# Substitutions in a nanobody against a YbaK-domain protein

The surface covered by this nanobody brings together the end of a helix, a few strands and their neighboring loops, mixing hydrophobic side chains with amides and exposed backbone. It belongs to a bacterial YbaK/aminoacyl-tRNA synthetase-associated domain-containing protein.

Target sequence: MITKVTDYLTKLGINYTLLHHPAVVTTEESKQIVHVDNCASCKSLYVKDKKSDNYYMVVLPFDKRADMRGLAAYVGCAKFEFATEEKLFADLGVHRGSVSPYAFLNEDTTKYSAPLLIDREVWNAERVKFHPCDNTATVVVTLVDFKKFIASINKQTIVVDD

Starting nanobody: QVQLVESGGGLVQPRGSLRLSCAASGFTSSIIFMSWYRQAPGKEREMVSTILVKNGATNYSDSVKGRFTISRDNAKNTVYLHMNSLKPEDTAVYYCNAYTRSGQPWGQGTQVTVSS

All structures and binding changes described here were computed, not observed in experiments. Residues are numbered sequentially along each chain, with no antibody numbering scheme. Each variant was built from and compared with the current lead, initially the starting nanobody.

## T100I and Q104F

With T100I and Q104F in CDR3, the nanobody was likely a far poorer binder. The model could not place it reliably. Binder Thr100 had hydrogen-bonded through its backbone to target Asn54, and binder Gln104 to the backbone of target Ser113. Both replacements were hydrophobic and may have disturbed the loop's fit. They were dropped.

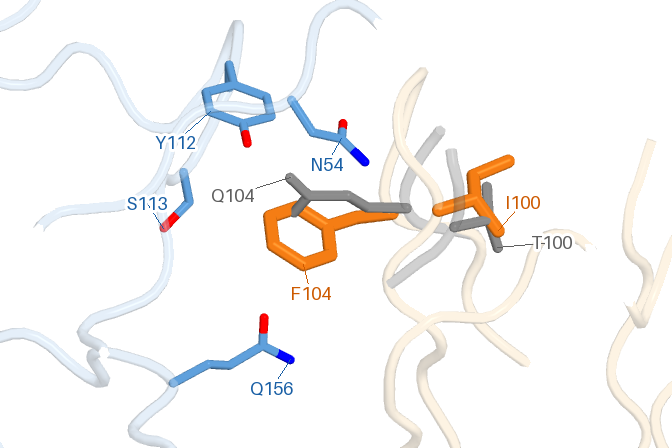
Q104F and T100I overlaid on the earlier pose near target Asn54 and Ser113, with old side chains gray, new ones orange and target residues blue. Only one of the repeated predictions is pictured each time, with dashes for its possible hydrogen bonds; only those that persist from model to model count as bonds in the text.

## S35A and K54I

When S35A and K54I were applied, predicted binding fell sharply, and no dependable pose emerged. Alanine lacked the hydroxyl with which CDR1's Ser35 had hydrogen-bonded to target Gln156. In CDR2, branched isoleucine replaced a flexible lysine lying against target Gly76. Either could have been costly, and neither was kept.

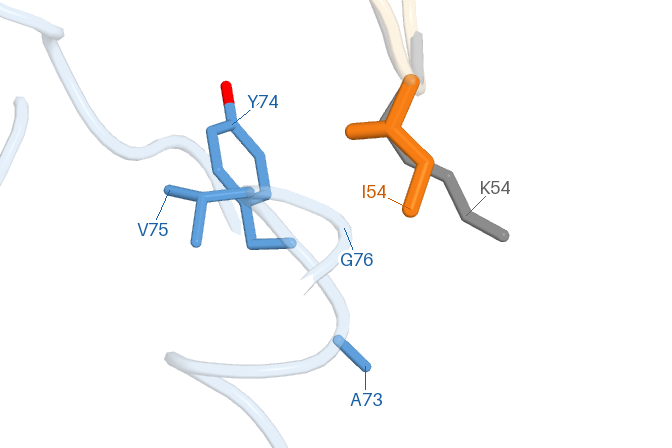
K54I overlaid on the earlier pose beside target Val75 and Gly76.

## I32L and F33L

The expected effect of I32L and F33L on affinity was beneficial. In CDR1, residue 32 moved its contact from target Val75 to Cys77. Leu33 retained phenylalanine's hydrophobic contacts with target Pro115 and Ile158 but gave up Gln156. Binder Tyr99 also gained a hydrogen bond to target Asn54, so the benefit may have been partly indirect. This became the current lead.

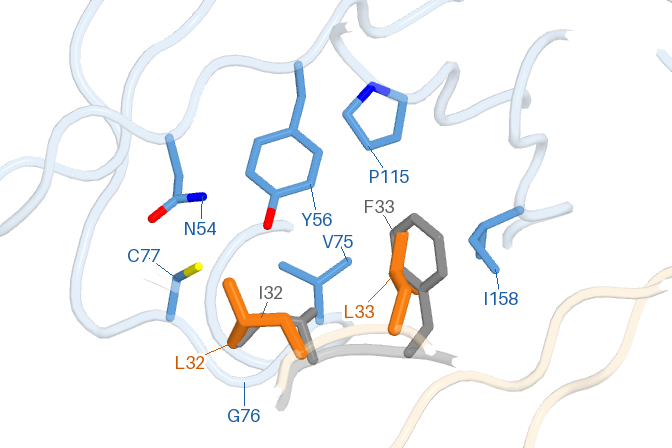
F33L and I32L among target Val75, Cys77, Pro115 and Ile158.

## L32W, L33I, N59S and Y99T

L32W, L33I, N59S and Y99T made for a much weaker predicted binder, with no trustworthy placement. Threonine could hardly replace the Tyr99 ring, which had rested against target Asn54, Tyr56, Tyr112 and Pro115. The variant also reshaped both CDR1 leucines and shortened CDR2's Asn59, which had hydrogen-bonded to the backbone of target Thr157. The current lead stood.

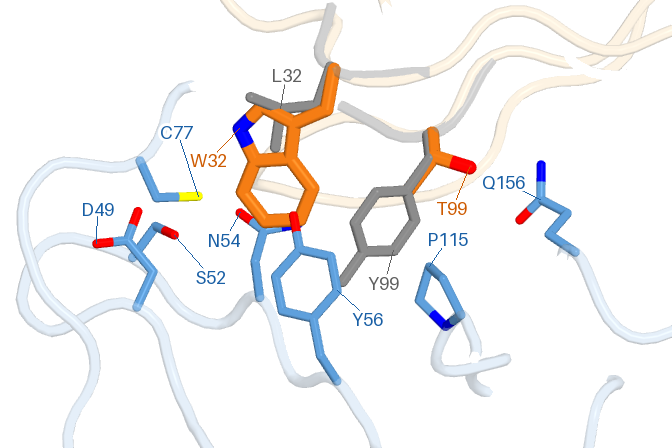
Y99T and L32W overlaid on the earlier pose near target Asn54, Tyr56, Cys77 and Pro115.

## L32I, L33I, M34D and K54R

Applying L32I, L33I, M34D and K54R sent modelled binding far down. The nanobody adopted another pose, with both isoleucines against target Tyr8 and binder Arg54 against target Asn154. Binder residue 34 made no consistent target contact in either form, but this position usually faces a nanobody's core, where a charge could unsettle CDR1. The set was discarded.

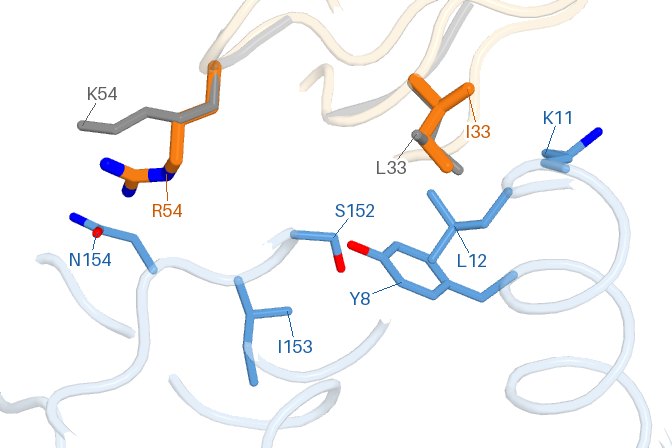
K54R and L33I near target Tyr8, Lys11 and Asn154, with the old binder overlaid on the new pose.

## L32I, K54R, A57D and Y99R

For L32I, K54R, A57D and Y99R, the predicted effect on affinity was detrimental. Binder Ile32 still met target Cys77, and binder Arg54 reached the backbone of target Ala73. Arg99 formed several hydrogen bonds but lacked the ring's packing with target Tyr56 and Tyr112. CDR2's Asp57 bonded to target Tyr74 while sitting near the like-charged target Asp161.

Binder Leu33 also lost target Pro115. The new bonds apparently did not offset lost packing and possible repulsion, and the current lead remained.

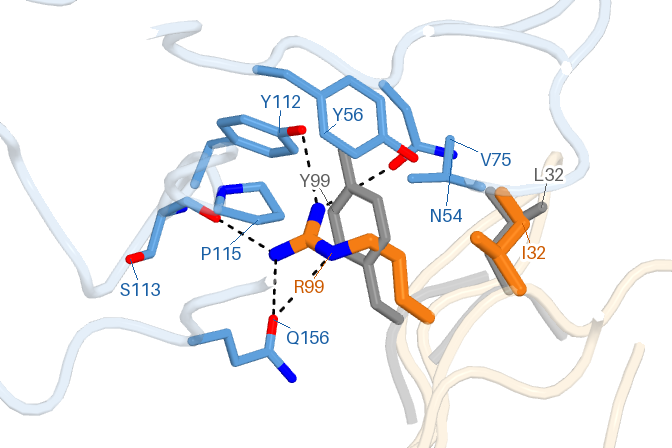
Y99R and L32I near target Asn54, Tyr56, Tyr112 and Pro115.

## T50I and K54R

T50I and K54R in CDR2 likely gave a poorer binder. Ile50 rested against target Gln156, which threonine had only grazed, while binder Arg54 kept target Gly76 but lost lysine's contact with Val75. These small shifts did not clearly explain the decline. The pair was set aside.

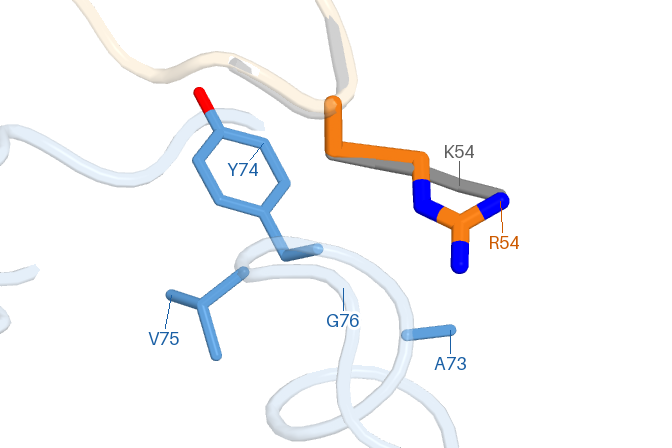
K54R beside target Ala73, Tyr74, Val75 and Gly76.

## L52F, N55D, Y99F and R101K

Once L52F, N55D, Y99F and R101K were introduced, computed binding dropped steeply and the pose became uncertain. Binder Leu52 had nestled among target Tyr74, Val75 and Ile158, where phenylalanine may have been too bulky. The other substitutions added a charge near target Tyr74, removed the binder's Tyr99 hydroxyl and replaced an arginine bonded to the backbone of target Gly76. None could be singled out, and none was retained.

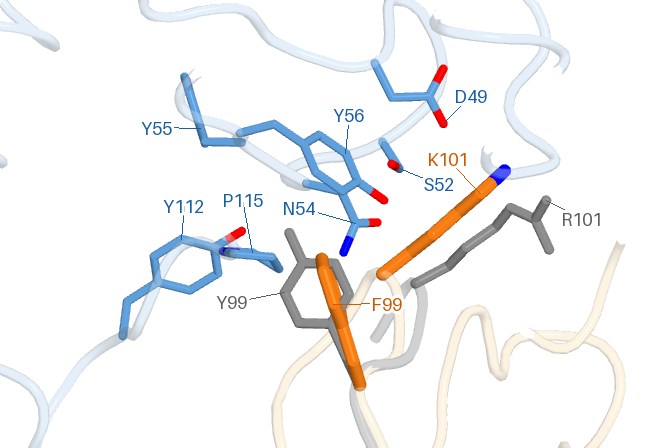
Y99F and R101K overlaid on the earlier pose near target Ser52, Asn54, Tyr56 and Tyr112.

## L33Q and Y99F

The modelled effect of L33Q and Y99F on affinity was strongly detrimental, leaving no credible pose. Glutamine put a polar amide where binder Leu33 had met the hydrophobic target residues Pro115 and Ile158, a plausible mismatch. Phe99 preserved the ring without its hydroxyl, and its own effect was not isolated. The current lead was unchanged.

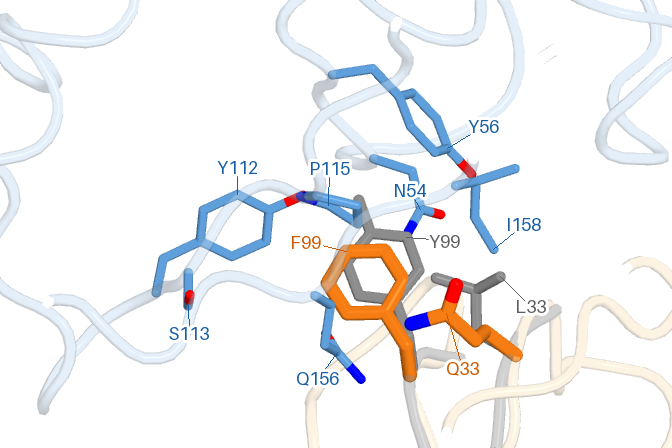
Y99F and L33Q overlaid on the earlier pose near target Tyr112, Pro115 and Ile158.

## Y99V and T100I

With Y99V and T100I, the nanobody was likely far weaker than the current lead. It settled into a different pose, with binder Val99 against target Ile33 and binder Ile100 making no lasting contact. Valine was probably too small to span the patch that the ring had covered. Both substitutions were dropped.

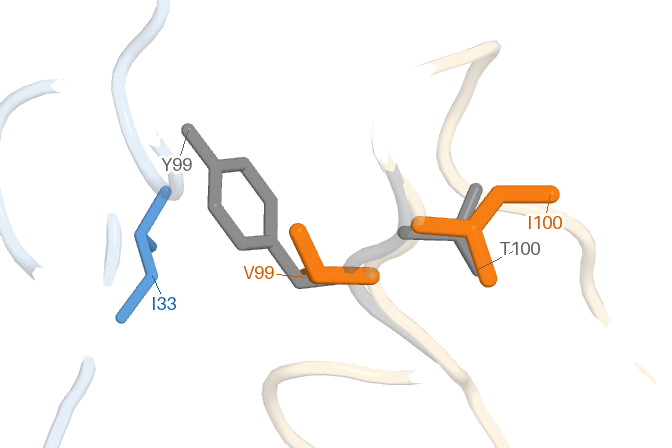
Y99V and T100I with target Ile33, the old binder overlaid on the new pose.

## L32Y and L33G

When L32Y and L33G were applied, predicted binding declined heavily, and the model found no convincing placement. Glycine left no side chain to cover target Pro115 and Ile158 and may have loosened CDR1. Tyrosine added bulk where leucine had met target Cys77. The current lead stayed.

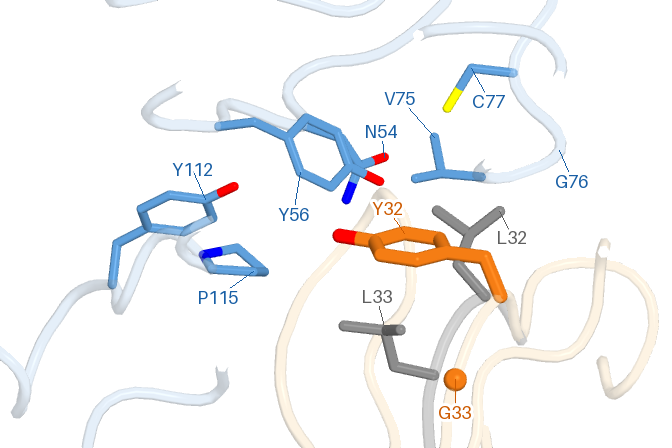
L32Y and L33G overlaid on the earlier pose near target Val75, Cys77 and Pro115.

## T50I, K54R, Y99F and S102G

The expected effect of T50I, K54R, Y99F and S102G on affinity was favorable. Binder Phe99 gave up tyrosine's hydrogen bonds but still lay against target Asn54, Tyr56, Tyr112 and Pro115, suggesting that the ring mattered more than the hydroxyl. Binder Ile50 contacted target Gln156 and Ile158, and binder Arg54 met target Gly76.

CDR3's residue 102 had no persistent target contact before or after, though glycine may have eased the loop's conformation. Since T50I and K54R alone had been unfavorable, Y99F, S102G or both evidently tipped the balance. All four entered the current lead.

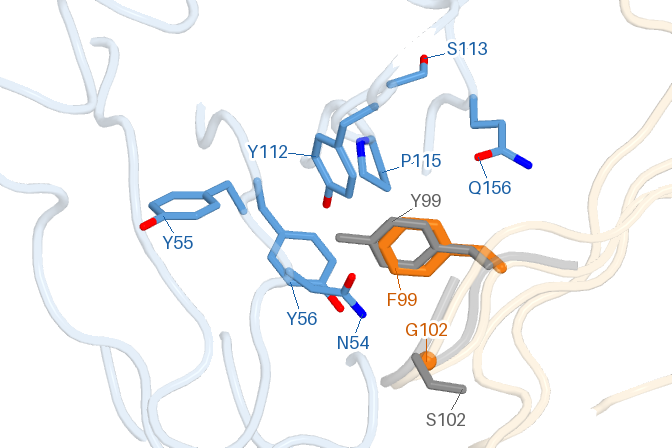
Y99F and S102G with target Asn54, Tyr56, Tyr112 and Pro115.

## L32I and L33F

L32I and L33F, which restored the original CDR1, likely produced a better binder. Phe33 added target Gln156 to its contacts with Pro115 and Ile158, while Ile32 only brushed the target. Binder Arg54 gained target Val75, and binder Asn55 bonded to the backbone of target Tyr74, although binder Gln104 lost its contacts.

The opposite exchange had helped earlier, so the preference here appeared to depend on the surrounding loops. This became the current lead.

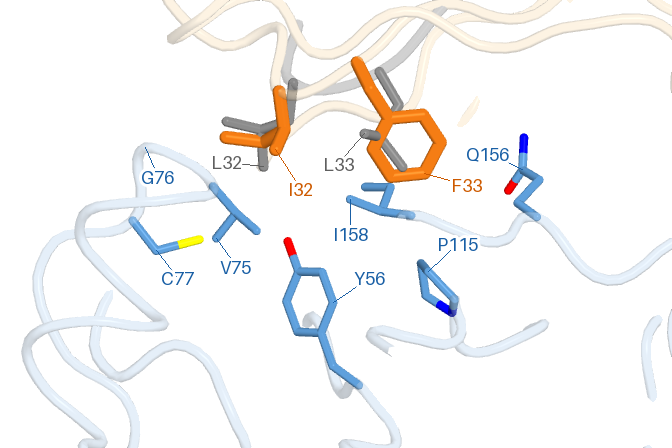
L33F and L32I among target Val75, Pro115, Gln156 and Ile158.

## I32S, N59L, F99A and R101H

Applying I32S, N59L, F99A and R101H lowered computed binding greatly, with no reliable pose. Alanine removed the binder's Phe99 ring, and leucine could not reproduce Asn59's side-chain hydrogen bonding near target Thr157. Both were plausible causes, alongside changes to the lightly engaged Ile32 and to Arg101, which had touched target Ser52. The set was not kept.

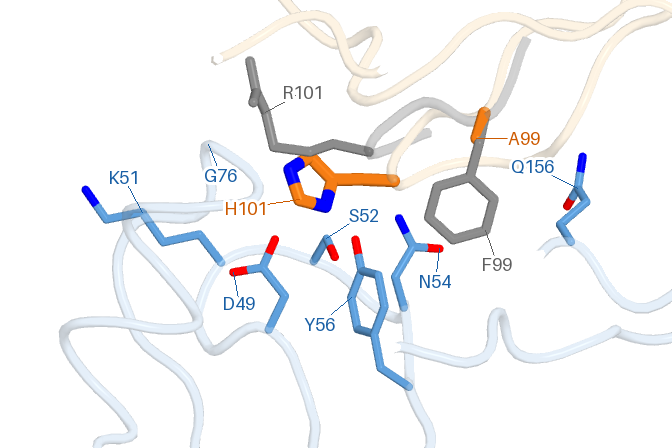
F99A and R101H overlaid on the earlier pose near target Ser52, Asn54 and Tyr56.

## L52I, A57G, F99L and R101Y

For L52I, A57G, F99L and R101Y, the predicted effect on affinity was severely detrimental, and the placement was again uncertain. Binder residues 52 and 99 stayed hydrophobic, hinting that shape mattered as well. However, glycine near target Tyr74 and tyrosine near target Ser52 could also have contributed. The current lead held.

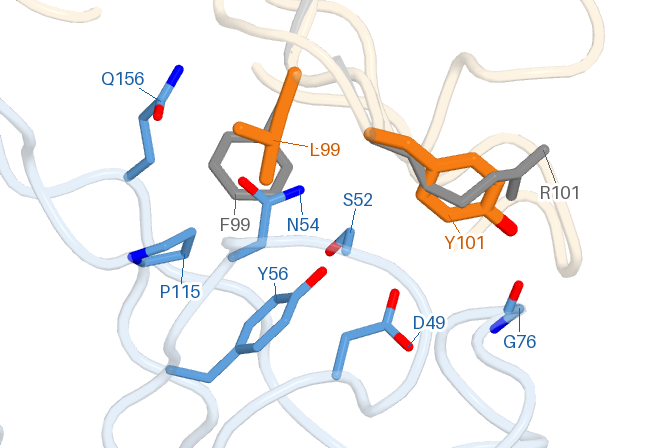
F99L and R101Y overlaid on the earlier pose near target Ser52, Asn54, Tyr56 and Pro115.

## What the target wants from a binder

The best design carried T50I, K54R, Y99F and S102G. It had a confidently modelled interface and was predicted to bind far better than the starting nanobody.

Final sequence: QVQLVESGGGLVQPRGSLRLSCAASGFTSSIIFMSWYRQAPGKEREMVSIILVRNGATNYSDSVKGRFTISRDNAKNTVYLHMNSLKPEDTAVYYCNAFTRGGQPWGQGTQVTVSS

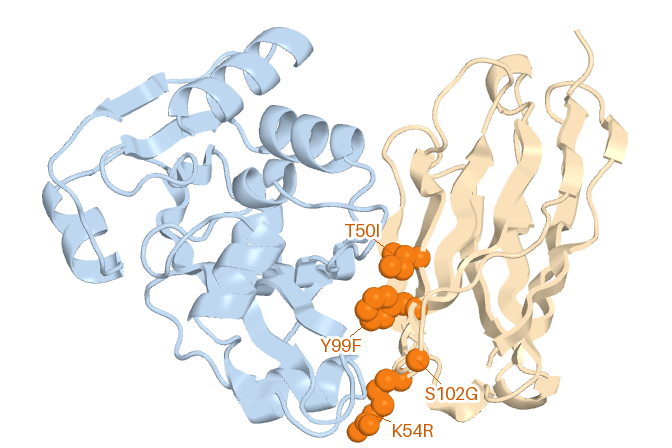
The final complex, with the target pale blue, the binder pale orange and side chains that differ from the start as orange spheres.

The predictions favored an aromatic ring at binder position 99, against target Asn54, Tyr56, Tyr112 and Pro115. They favored phenylalanine or leucine at binder position 33, over target Pro115 and Ile158, with isoleucine or leucine at 32. Binder Leu52 covered target Tyr74, Val75 and Ile158, while binder Ile50 and Arg54 were favorable only together with Phe99 and Gly102.

Hydrogen bonds surrounded this packing. Binder Ser35 and Asn97 engaged target Gln156, and binder Asn55 and Asn59 reached the backbone of target Tyr74 and Thr157. The binder's own backbone bonded to target Asn154 through framework residues 45 and 47, and to target Asn54 through Thr100.

The predictions disfavored variants with a nonaromatic residue at binder position 99, glycine, glutamine or isoleucine at 33, a large ring at 32, or replacements for Ser35, Leu52, Asn59 or Thr100. Every variant combined substitutions, so these preferences remain inferences.